Designing a nanobody against a bacterial divalent cation tolerance protein

A binder for this site on the divalent cation tolerance protein has to satisfy acidic side chains, exposed backbone and nonpolar surfaces all at once. On the target's strands, Glu48, Asp50 and Glu52 lie near the aromatic Tyr41 and Trp43. Nearby, a helix ending in Leu72, Glu73 and Ala74 runs into a loop from His75 to Val79. Polar groups that give up water on binding need new partners, while rings and aliphatic groups need a close fit.

The target sequence: MNIIVYTTCPNEEVARTISHKVVTERLAACVHRHQAGTSVYEWEGRVEEDSEILLMIKTKEKLYEPLEAAILEAHPYDVPEIIAVSIDNGLAAYLRWIDHLD

The starting nanobody: QVQLVESGGGLVQAGGSLRLSCAASGYTSSSKTIGWFRQAPGKEREGVAAMNWITGYTLYADSVKGRFTISRDKGKNTVYLQMDSLKPEDTATYYCAAARRFRSHIEILQWGQGTQVTVSS

A model of the two together, with the target as the first chain:
């Protein structure tokens, strides 16, 4: 089962560090690093905006737990966004490429 | 429970240096941020510097950038604030705090008792 894991970073330095860490440690096949966007959310009764960089991480479901741990080791937030979605369909050769992670 | 003990405060002349220590015990995985705050008499308590204990990522208030350095010694469970080029306006009670960072926000979980820093002109 292949998944996409999303996490958001406060700046490009953090985004780069996490991207390289998870690929180098073979916890993800690929990370696509988005341009900075705006996160909008409620905090203590007010609507807030932060500039953040989204990482789109492709991996195997069985690697989710060690991937989450690796992100937490490098993420400056105590409670970062880390969420996963299943890949229901995809190009078979691409999905097999993801599956070759140990 | 996290317990925080500050030390290293004192009297120093302007232009001098001081190193504050914050010894922490009872660390938890959900509280990765340790910060330094300060409060001058009659003023609000303000953030000075913060560090994610695990990642080493740091934040500094603009008023102290380039003069103050936060660091850690994992072996001693201690966070330090090296204060160089001190100015009279740095005079305050300095507090260590255990905190939780959510995006740009810091939630204080536990305050230390405080240590006095006085900078004479």
């Amino acid at each position: 089962m292949n998944i996409i894991v999303y996490t958001t970073c406060p700046n490009e330095e953090v985004a780069r560090t996490i991207s390289h860490k998870v690929v180098t440690e073979r916890l993800a096949a690929c990370v696509h690093r988005h341009q900075a966007g705006t996160s909008v959310y409620e905090w203590e009764g007010r609507v807030e905006e932060d500039s953040e960089i989204l990482l789109m991480i492709k991996t195997k479901e069985k690697l989710y737990e060690p991937l989450e741990a690796a992100i937490l080791e490098a993420h400056p937030y105590d409670v970062p966004e880390i969420i996963a979605v299943s890949i229901d369909n995809g190009l078979a050769a691409y999905l097999r490429w993801i599956d070759h992670l140990d | 429970q996290v317990q925080l003990v500050e030390s290293g405060g004192g009297l120093v002349q302007a232009g001098g240096s001081l190193r504050l220590s914050c010894a922490a015990s009872g660390y938890t995985s959900s509280s990765k941020t340790i910060g330094w705050f300060r409060q001058a008499p009659g003023k609000e308590r303000e953030g000075v510097a913060a560090m994610n204990w695990i990642t080493g990522y740091t934040l500094y208030a603009d008023s102290v950038k380039g003069r103050f350095t936060i660091s850690r010694d994992k072996g001693k469970n201690t966070v330090y604030l090296q204060m160089d080029s001190l100015k009279p306006e740095d005079t305050a009670t300095y507090y260590c705090a255990a905190a939780r960072r959510f995006r740009s926000h810091i939630e204080i979980l536990q305050w230390g008792q405080g240590t006095q820093v006085t900078v004479s002109s």

Residues are numbered sequentially along each chain, not by an antibody scheme. All structures and outcomes here are model-based predictions, untested by experiment.

At the start, the binder's CDR1 meets the target's Leu72 and Asp78, CDR2 lies against the helix end and Pro76, and CDR3 stretches from the loop to the strands. Each variant is made from the current lead, the best design so far, and substitutions always refer to the binder.

Introduced into the starting design, Ser30 to Gly, Asn52 to Phe and Thr55 to Ser produce a predicted loss in binding. In CDR2, Asn52 hydrogen-bonds to the target's Pro76 backbone, and Thr55 rests against Ala74 and His75, while Ser30 of CDR1 only grazes Asp78. The variant cannot be placed reliably. Phenylalanine's inability to make that hydrogen bond is one possible cause, and the lead is unchanged.

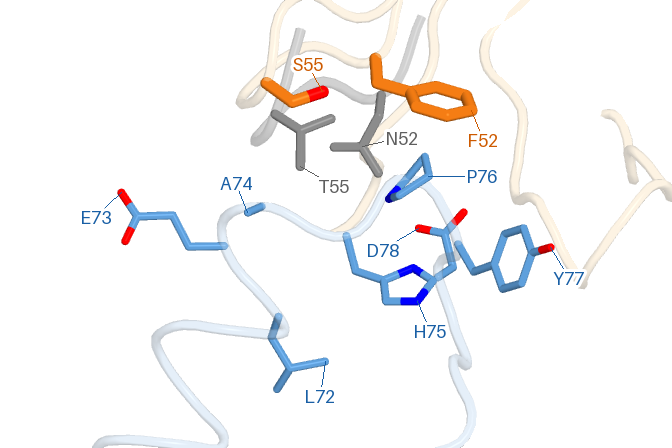
Thr55 to Ser and Asn52 to Phe beside target residues Leu72 to Asp78, with old side chains gray, new ones orange and the target's residues blue. Here and below, any dashes link polar atoms that lie close in one sampled model; a bond that most other predictions lack is treated as absent in the text.

Once Ser31 to Gln, Arg103 to Gly and Ser104 to Arg are introduced, the nanobody is predicted to bind far more weakly. Ser31 is peripheral, but in CDR3 Arg103 lies against the target's Tyr41 and Tyr77 and forms salt bridges with Glu52 and Glu81, while Ser104 hydrogen-bonds to Asp50. No dependable structure emerges. Apparently an arginine one position along does not make up for what is removed.

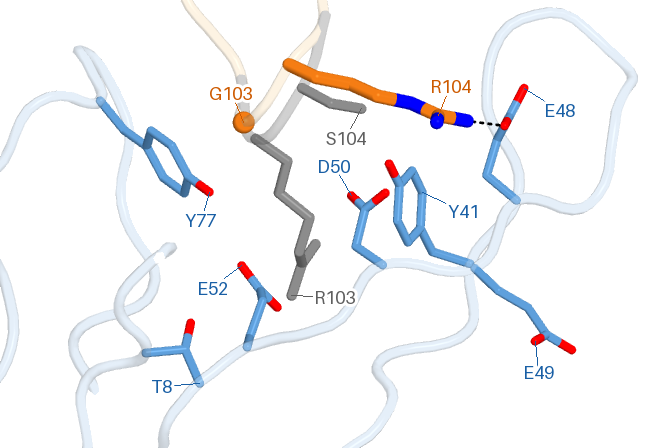
Arg103 to Gly and Ser104 to Arg near the target's Tyr41, Asp50, Glu52 and Tyr77.

Against the target, the variant with Asn52 to Ile, Arg101 to Lys and Phe102 to Tyr is predicted to perform worse than the lead. Isoleucine gives up the side-chain hydrogen bond to the target's Pro76. The CDR3 changes look conservative, but Arg101 fits against Pro76 and Tyr77, and Phe102 against Tyr41, Trp43 and Val79. The new arrangement is uncertain, so the cost cannot be apportioned.

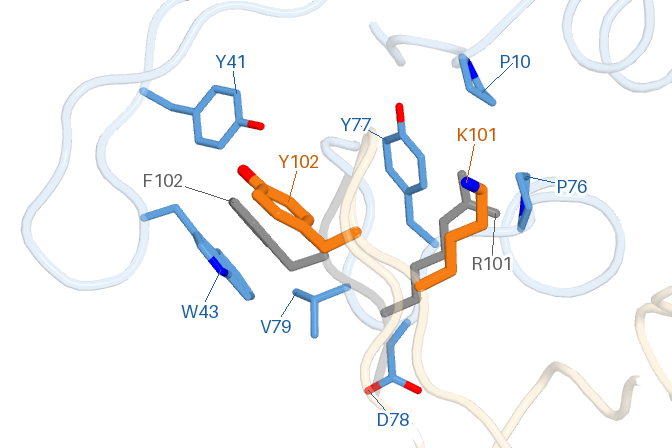
Arg101 to Lys and Phe102 to Tyr among the target's Tyr41, Trp43, Pro76, Tyr77 and Val79.

With Arg100 to Leu and Ser104 to Lys, the binder is now expected to bind the target more readily. Leu100 keeps contact with the target's Asp78, though not Val79. Lys104 trades serine's hydrogen bonds to Asp50 for salt bridges with Glu48 and Asp50, as Arg103 loses Asp50 and Glu81. Lysine suits this acidic patch, but either substitution could supply the gain. Both are carried into the new lead.

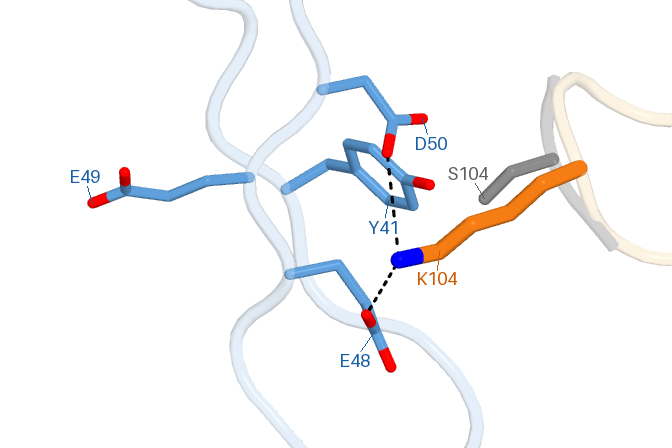
Ser104 to Lys beside the target's Glu48 and Asp50.

The binder bearing Ser31 to Ile and Ile54 to Arg is predicted to perform like the lead. Ile31 makes no lasting contact. Arg54 in CDR2 leans on the target's Glu73 and hydrogen-bonds to the Leu72 backbone, but the binder's Lys32 loses its bonds to Leu72 and Asp78, and Asn52 switches from Pro76 to Asp78. Gains and losses seem to cancel, and neither substitution is kept.

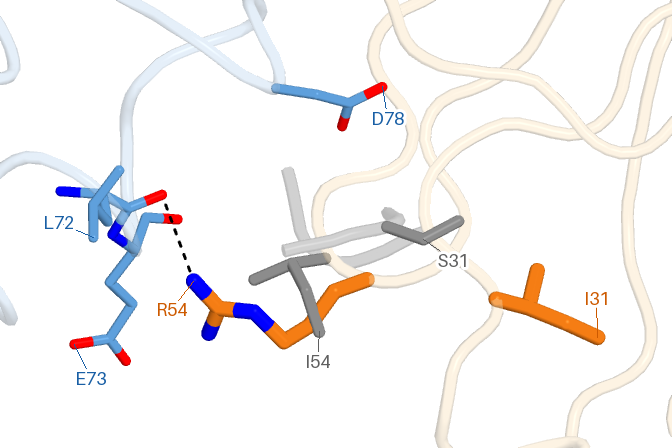
Ile54 to Arg and Ser31 to Ile with the target's Leu72, Glu73 and Asp78.

Introduced into the current lead, Tyr57 to Val and Leu100 to Val produce a computed loss in binding. The Tyr57 ring in CDR2 spans the target's Val14 and Pro76, whereas valine reaches only Pro76. Val100 still touches Asp78, but the binder's Arg101 slips off Pro76. Poorer coverage of this nonpolar patch is a plausible explanation.

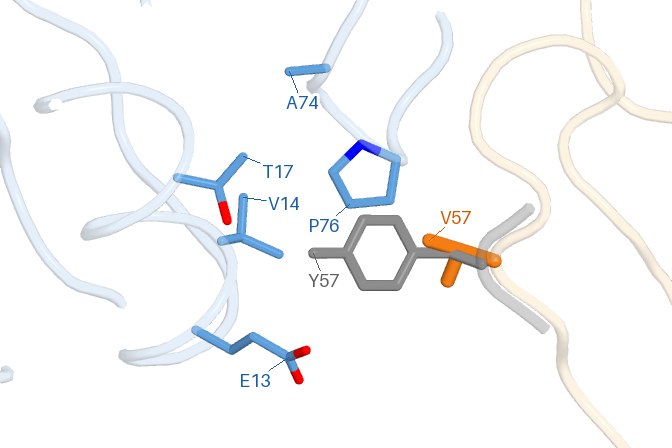
Tyr57 to Val near the target's Val14 and Pro76.

Once Ser30 to Gly and Lys104 to Ser are introduced, the predicted binding is neither tighter nor weaker. Gly30 remains marginal. Ser104 recovers its hydrogen bonds to the target's Asp50, which Arg103 also touches again. The lead stays, but the lysine's salt bridges appear dispensable, perhaps because exposed ion pairs compete with water. This hints that Leu100 mattered more in the earlier gain.

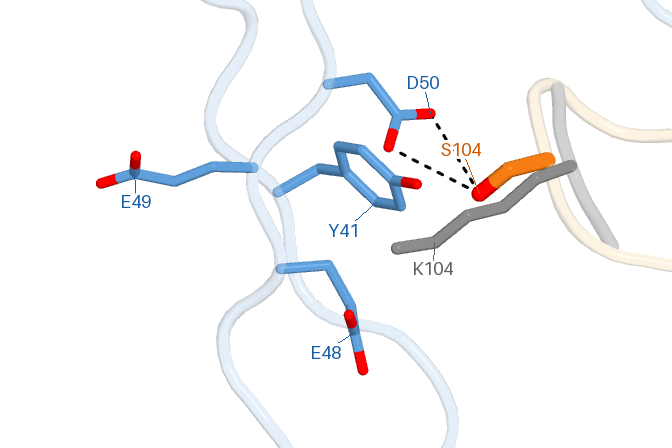
Lys104 to Ser beside the target's Glu48 and Asp50.

Against the target, the variant with Arg103 to Gly and His105 to Gln performs worse than the lead in the model. Glycine abandons the target's Tyr41 and the Glu52 salt bridge, and scarcely meets Tyr77. Gln105 preserves histidine's hydrogen bond to Tyr41 and its contact with Trp43, but misses Glu48. The binder's Lys104 also loses Glu48, and Arg101 loses Pro76, so CDR3 seems to loosen broadly.

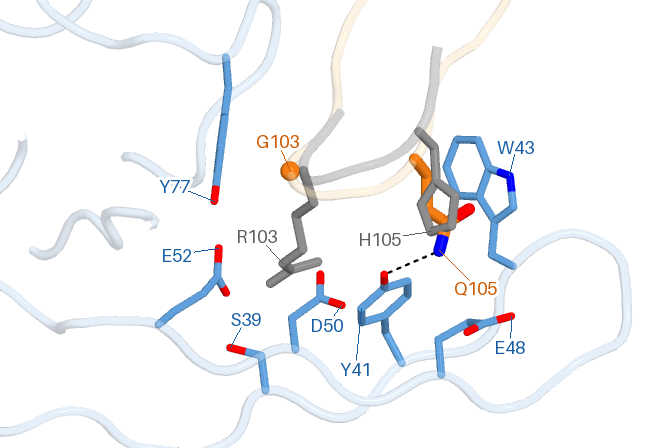
His105 to Gln and Arg103 to Gly near the target's Tyr41, Trp43, Glu48, Glu52 and Tyr77.

Given Ser30 to Thr and Thr33 to Arg, the binder is expected to bind less readily. Thr30 stays clear of the target. Arg33 in CDR1 replaces a hydrogen bond to the target's Asp78 with a salt bridge and also bonds to the Pro76 backbone. However, the binder's Lys32 loses its bonds to Leu72 and Asp78, and Tyr57 leaves Val14. The long side chain may disturb its neighbors more than its charge repays.

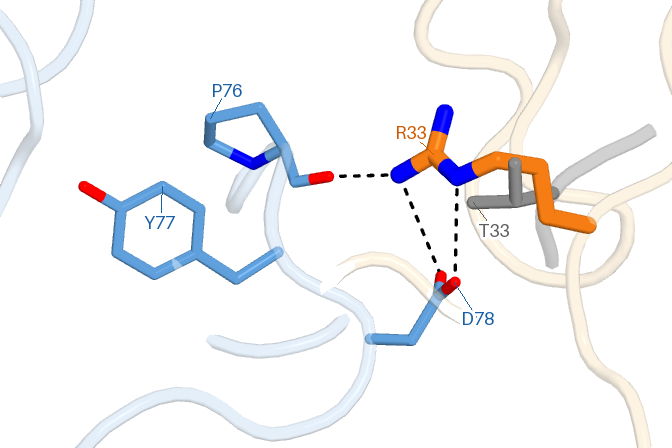
Thr33 to Arg with the target's Pro76, Tyr77 and Asp78.

The binder bearing Lys32 to Arg, Thr55 to Asn and Lys104 to Ser is predicted to outperform the lead. Arg32 maintains the hydrogen bonds to the target's Leu72 and Asp78, and Ser104 bonds to Asp50 again. Where threonine simply rested on Ala74, Asn55 hydrogen-bonds to the backbone of Glu73 and His75. An amide suits a helix end, where carbonyls lack their usual partners, although its contribution is not isolated. All three substitutions enter the new lead.

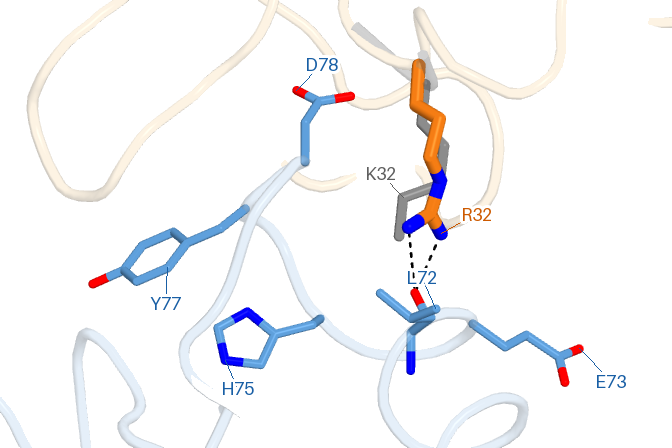
Lys32 to Arg near the target's Leu72, His75, Tyr77 and Asp78.

Introduced into this lead, Arg32 to Lys, Tyr57 to Met and Arg103 to Tyr produce a large predicted loss in binding. They alter the binder's contacts with the target's Leu72, the Val14 and Pro76 patch, and Glu52, respectively. The model finds no convincing complex. Tyrosine could lie against aromatic neighbors, but it cannot replace a salt bridge.

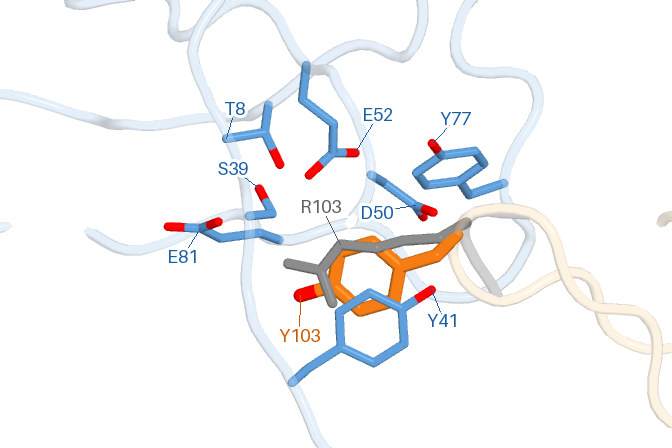
Arg103 to Tyr among the target's Tyr41, Asp50, Glu52 and Tyr77.

Once Ser30 to Asp, Asn55 to Asp and Tyr57 to Thr are introduced, the nanobody becomes a much weaker binder in the model. Asp30 merely brushes the target's Asp78. Asp55 loses the backbone bonds to Glu73 and His75, as expected of a carboxylate with no hydrogen to donate, and Thr57 leaves Val14 and Pro76. The binder's Thr33 also loses Asp78. Added negative charge on an acidic surface may compound these losses.

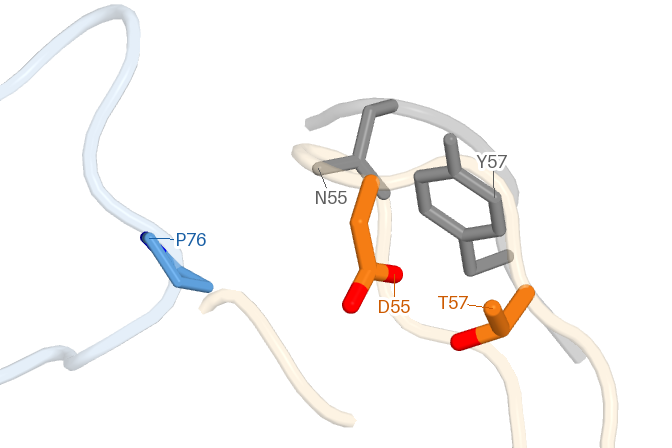
Asn55 to Asp and Tyr57 to Thr near the target's Pro76, with the old binder laid onto the new pose.

Against the target, the variant with Tyr57 to Asn and Leu100 to Phe is predicted to perform far worse than the lead. A small amide replaces the ring covering the target's Val14 and Pro76, and a bulky ring replaces the leucine beside Asp78. Lost nonpolar contact and crowding are both possible, but the structure is too uncertain to decide.

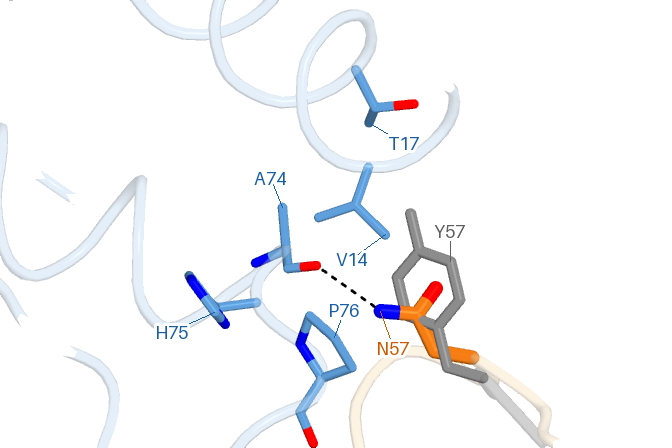
Tyr57 to Asn near the target's Val14, Ala74 and Pro76.

Carrying Arg32 to Lys and Tyr57 to Met, the binder is expected to bind less readily. Met57 still reaches the target's Val14 and Pro76, while Lys32 keeps contact with Asp78 but loses the Leu72 hydrogen bond. Either that bond or the flat ring may matter. This same pair fares much worse when accompanied by Tyr103, which isolates an additional cost of replacing Arg103.

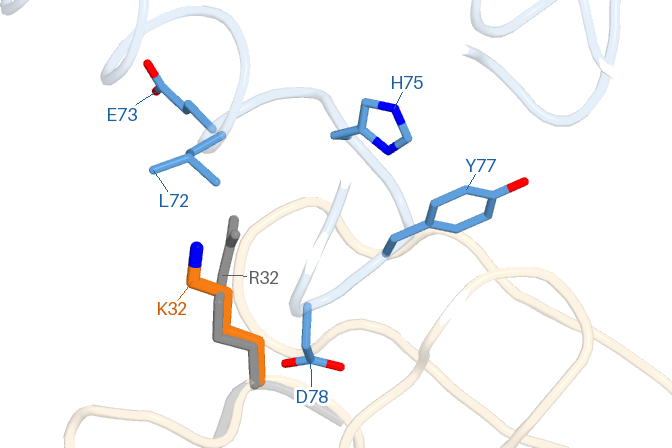
Arg32 to Lys near the target's Leu72, Tyr77 and Asp78.

The binder bearing Arg32 to Lys, Ile54 to Leu and Arg101 to Gln underperforms the lead in the prediction. Lys32 again misses the target's Leu72. Gln101 retains the backbone bonds to Asp78 and Val79 but no longer touches Pro76, and the binder's Asn52 loses a bond to the His75 backbone. Closer contact between Leu54 and Glu73, and a restored salt bridge from Arg103 to Glu81, apparently do not compensate.

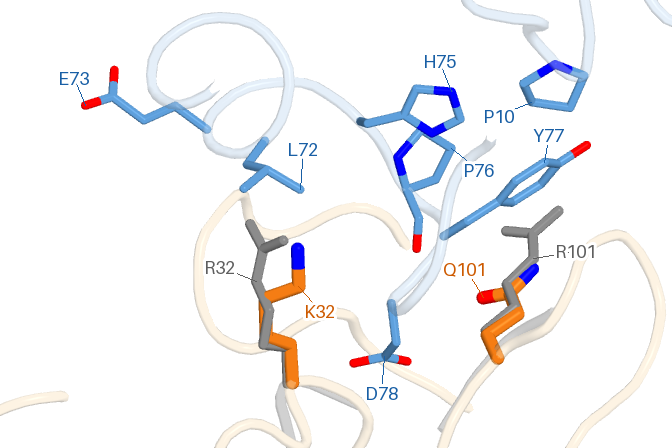
Arg101 to Gln and Arg32 to Lys with the target's Leu72, Pro76, Tyr77 and Asp78.

Introduced into the current lead, Asn52 to Gln, Asn55 to Trp and Arg101 to Ala produce a computed loss in binding. Gln52 bonds to the target's Asp78 instead of the His75 and Pro76 backbone, and Trp55 exchanges hydrogen bonds for contact with Ala69 and Leu72. Ala101 still holds Asp78 through its backbone but leaves Pro76 and Tyr77, while the binder's Arg32 loses its hydrogen bonds. The new contacts seem a poor trade for this network.

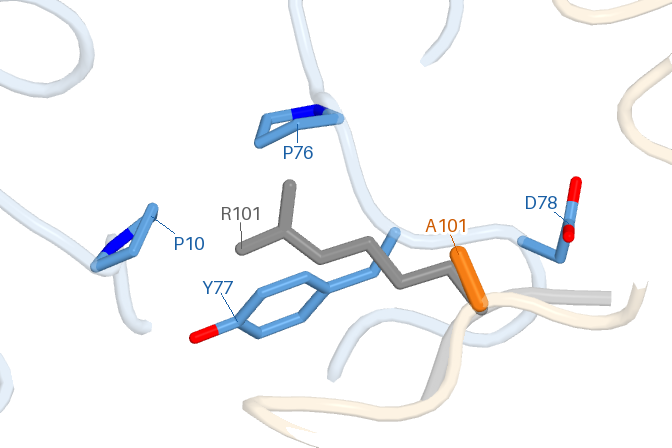
Arg101 to Ala beside the target's Pro76, Tyr77 and Asp78.

Once Thr33 to His, Ile54 to Leu and Arg103 to His are introduced, the predicted binding becomes far weaker, and no trustworthy placement is found. Ile54 has little contact to lose, but Thr33 bonds to the target's Asp78 and Arg103 pairs with Glu52. Histidine is bulkier than threonine, and shorter than arginine and mostly neutral, so it may suit neither place.

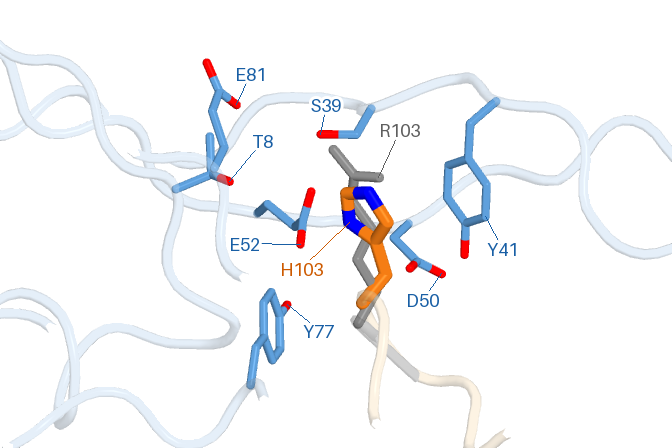
Arg103 to His among the target's Tyr41, Asp50, Glu52 and Tyr77.

Against the target, the variant with Ser30 to Gly and Ile108 to Pro is predicted to perform better than the lead, and both substitutions are kept. Contacts do not explain this: position 30 hardly meets the target's Asp78 before or after, and position 108 in CDR3 makes no stable contact. Proline might stiffen the loop in a useful shape, but that is conjecture.

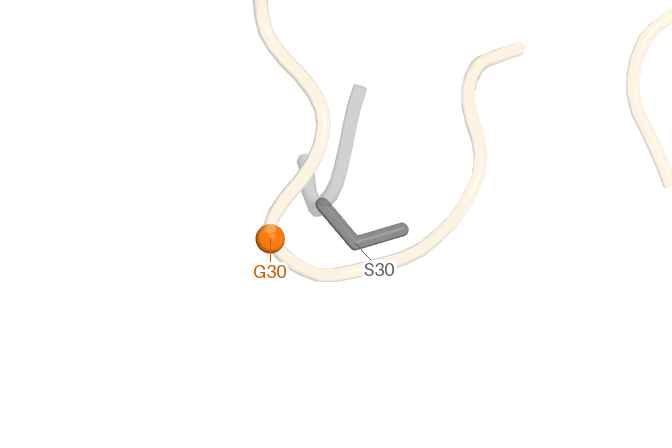
Ser30 to Gly, with no target residue close enough to be drawn.

This variant is the best design overall. It differs from the start by Gly30, Arg32, Asn55, Leu100 and Pro108, and it is predicted to bind far better, with a confidently modelled interface.

Its sequence: QVQLVESGGGLVQAGGSLRLSCAASGYTSGSRTIGWFRQAPGKEREGVAAMNWINGYTLYADSVKGRFTISRDKGKNTVYLQMDSLKPEDTATYYCAAALRFRSHIEPLQWGQGTQVTVSS

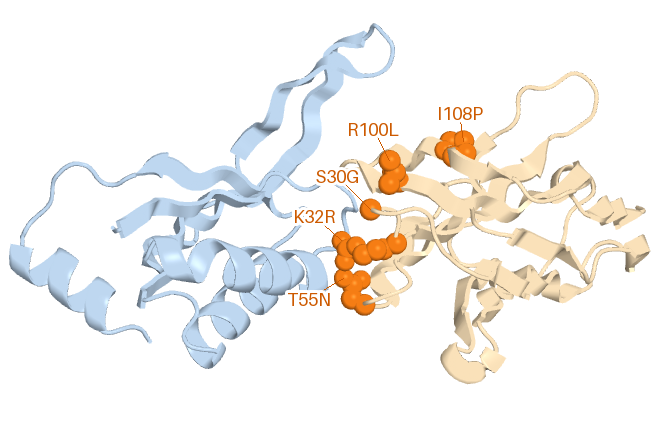
The final complex, with the target pale blue, the binder pale orange and side chains that differ from the start as orange spheres.

The predictions favor a binder that supplies hydrogen bonds to the target's helix end and adjoining loop. Arg32, Asn52 and Asn55 serve the exposed backbone from Leu72 to Tyr77, while the small Thr33 and the backbone of Arg101 hold Asp78. Nonpolar contact comes from the Tyr57 ring on the target's Val14 and Pro76, the long Arg101 side chain along Pro76 and Tyr77, and Phe102 on Trp43 and Val79. Leucine is the favored residue at binder position 100.

On the target's strands, the predictions favor Arg103, which combines aromatic contact with a salt bridge to Glu52, and His105 against Tyr41 and Trp43. Serine at binder position 104 suffices for Asp50.

Because substitutions come in groups, most individual preferences remain inferences. The models argue against replacing Arg103 or Tyr57, shortening Arg101, enlarging Thr33, or giving up the asparagines at 52 and 55, particularly for an acid at 55. Extra positive charge is no dependable remedy on this acidic surface, and seems useful only where it fits without displacing existing hydrogen bonds.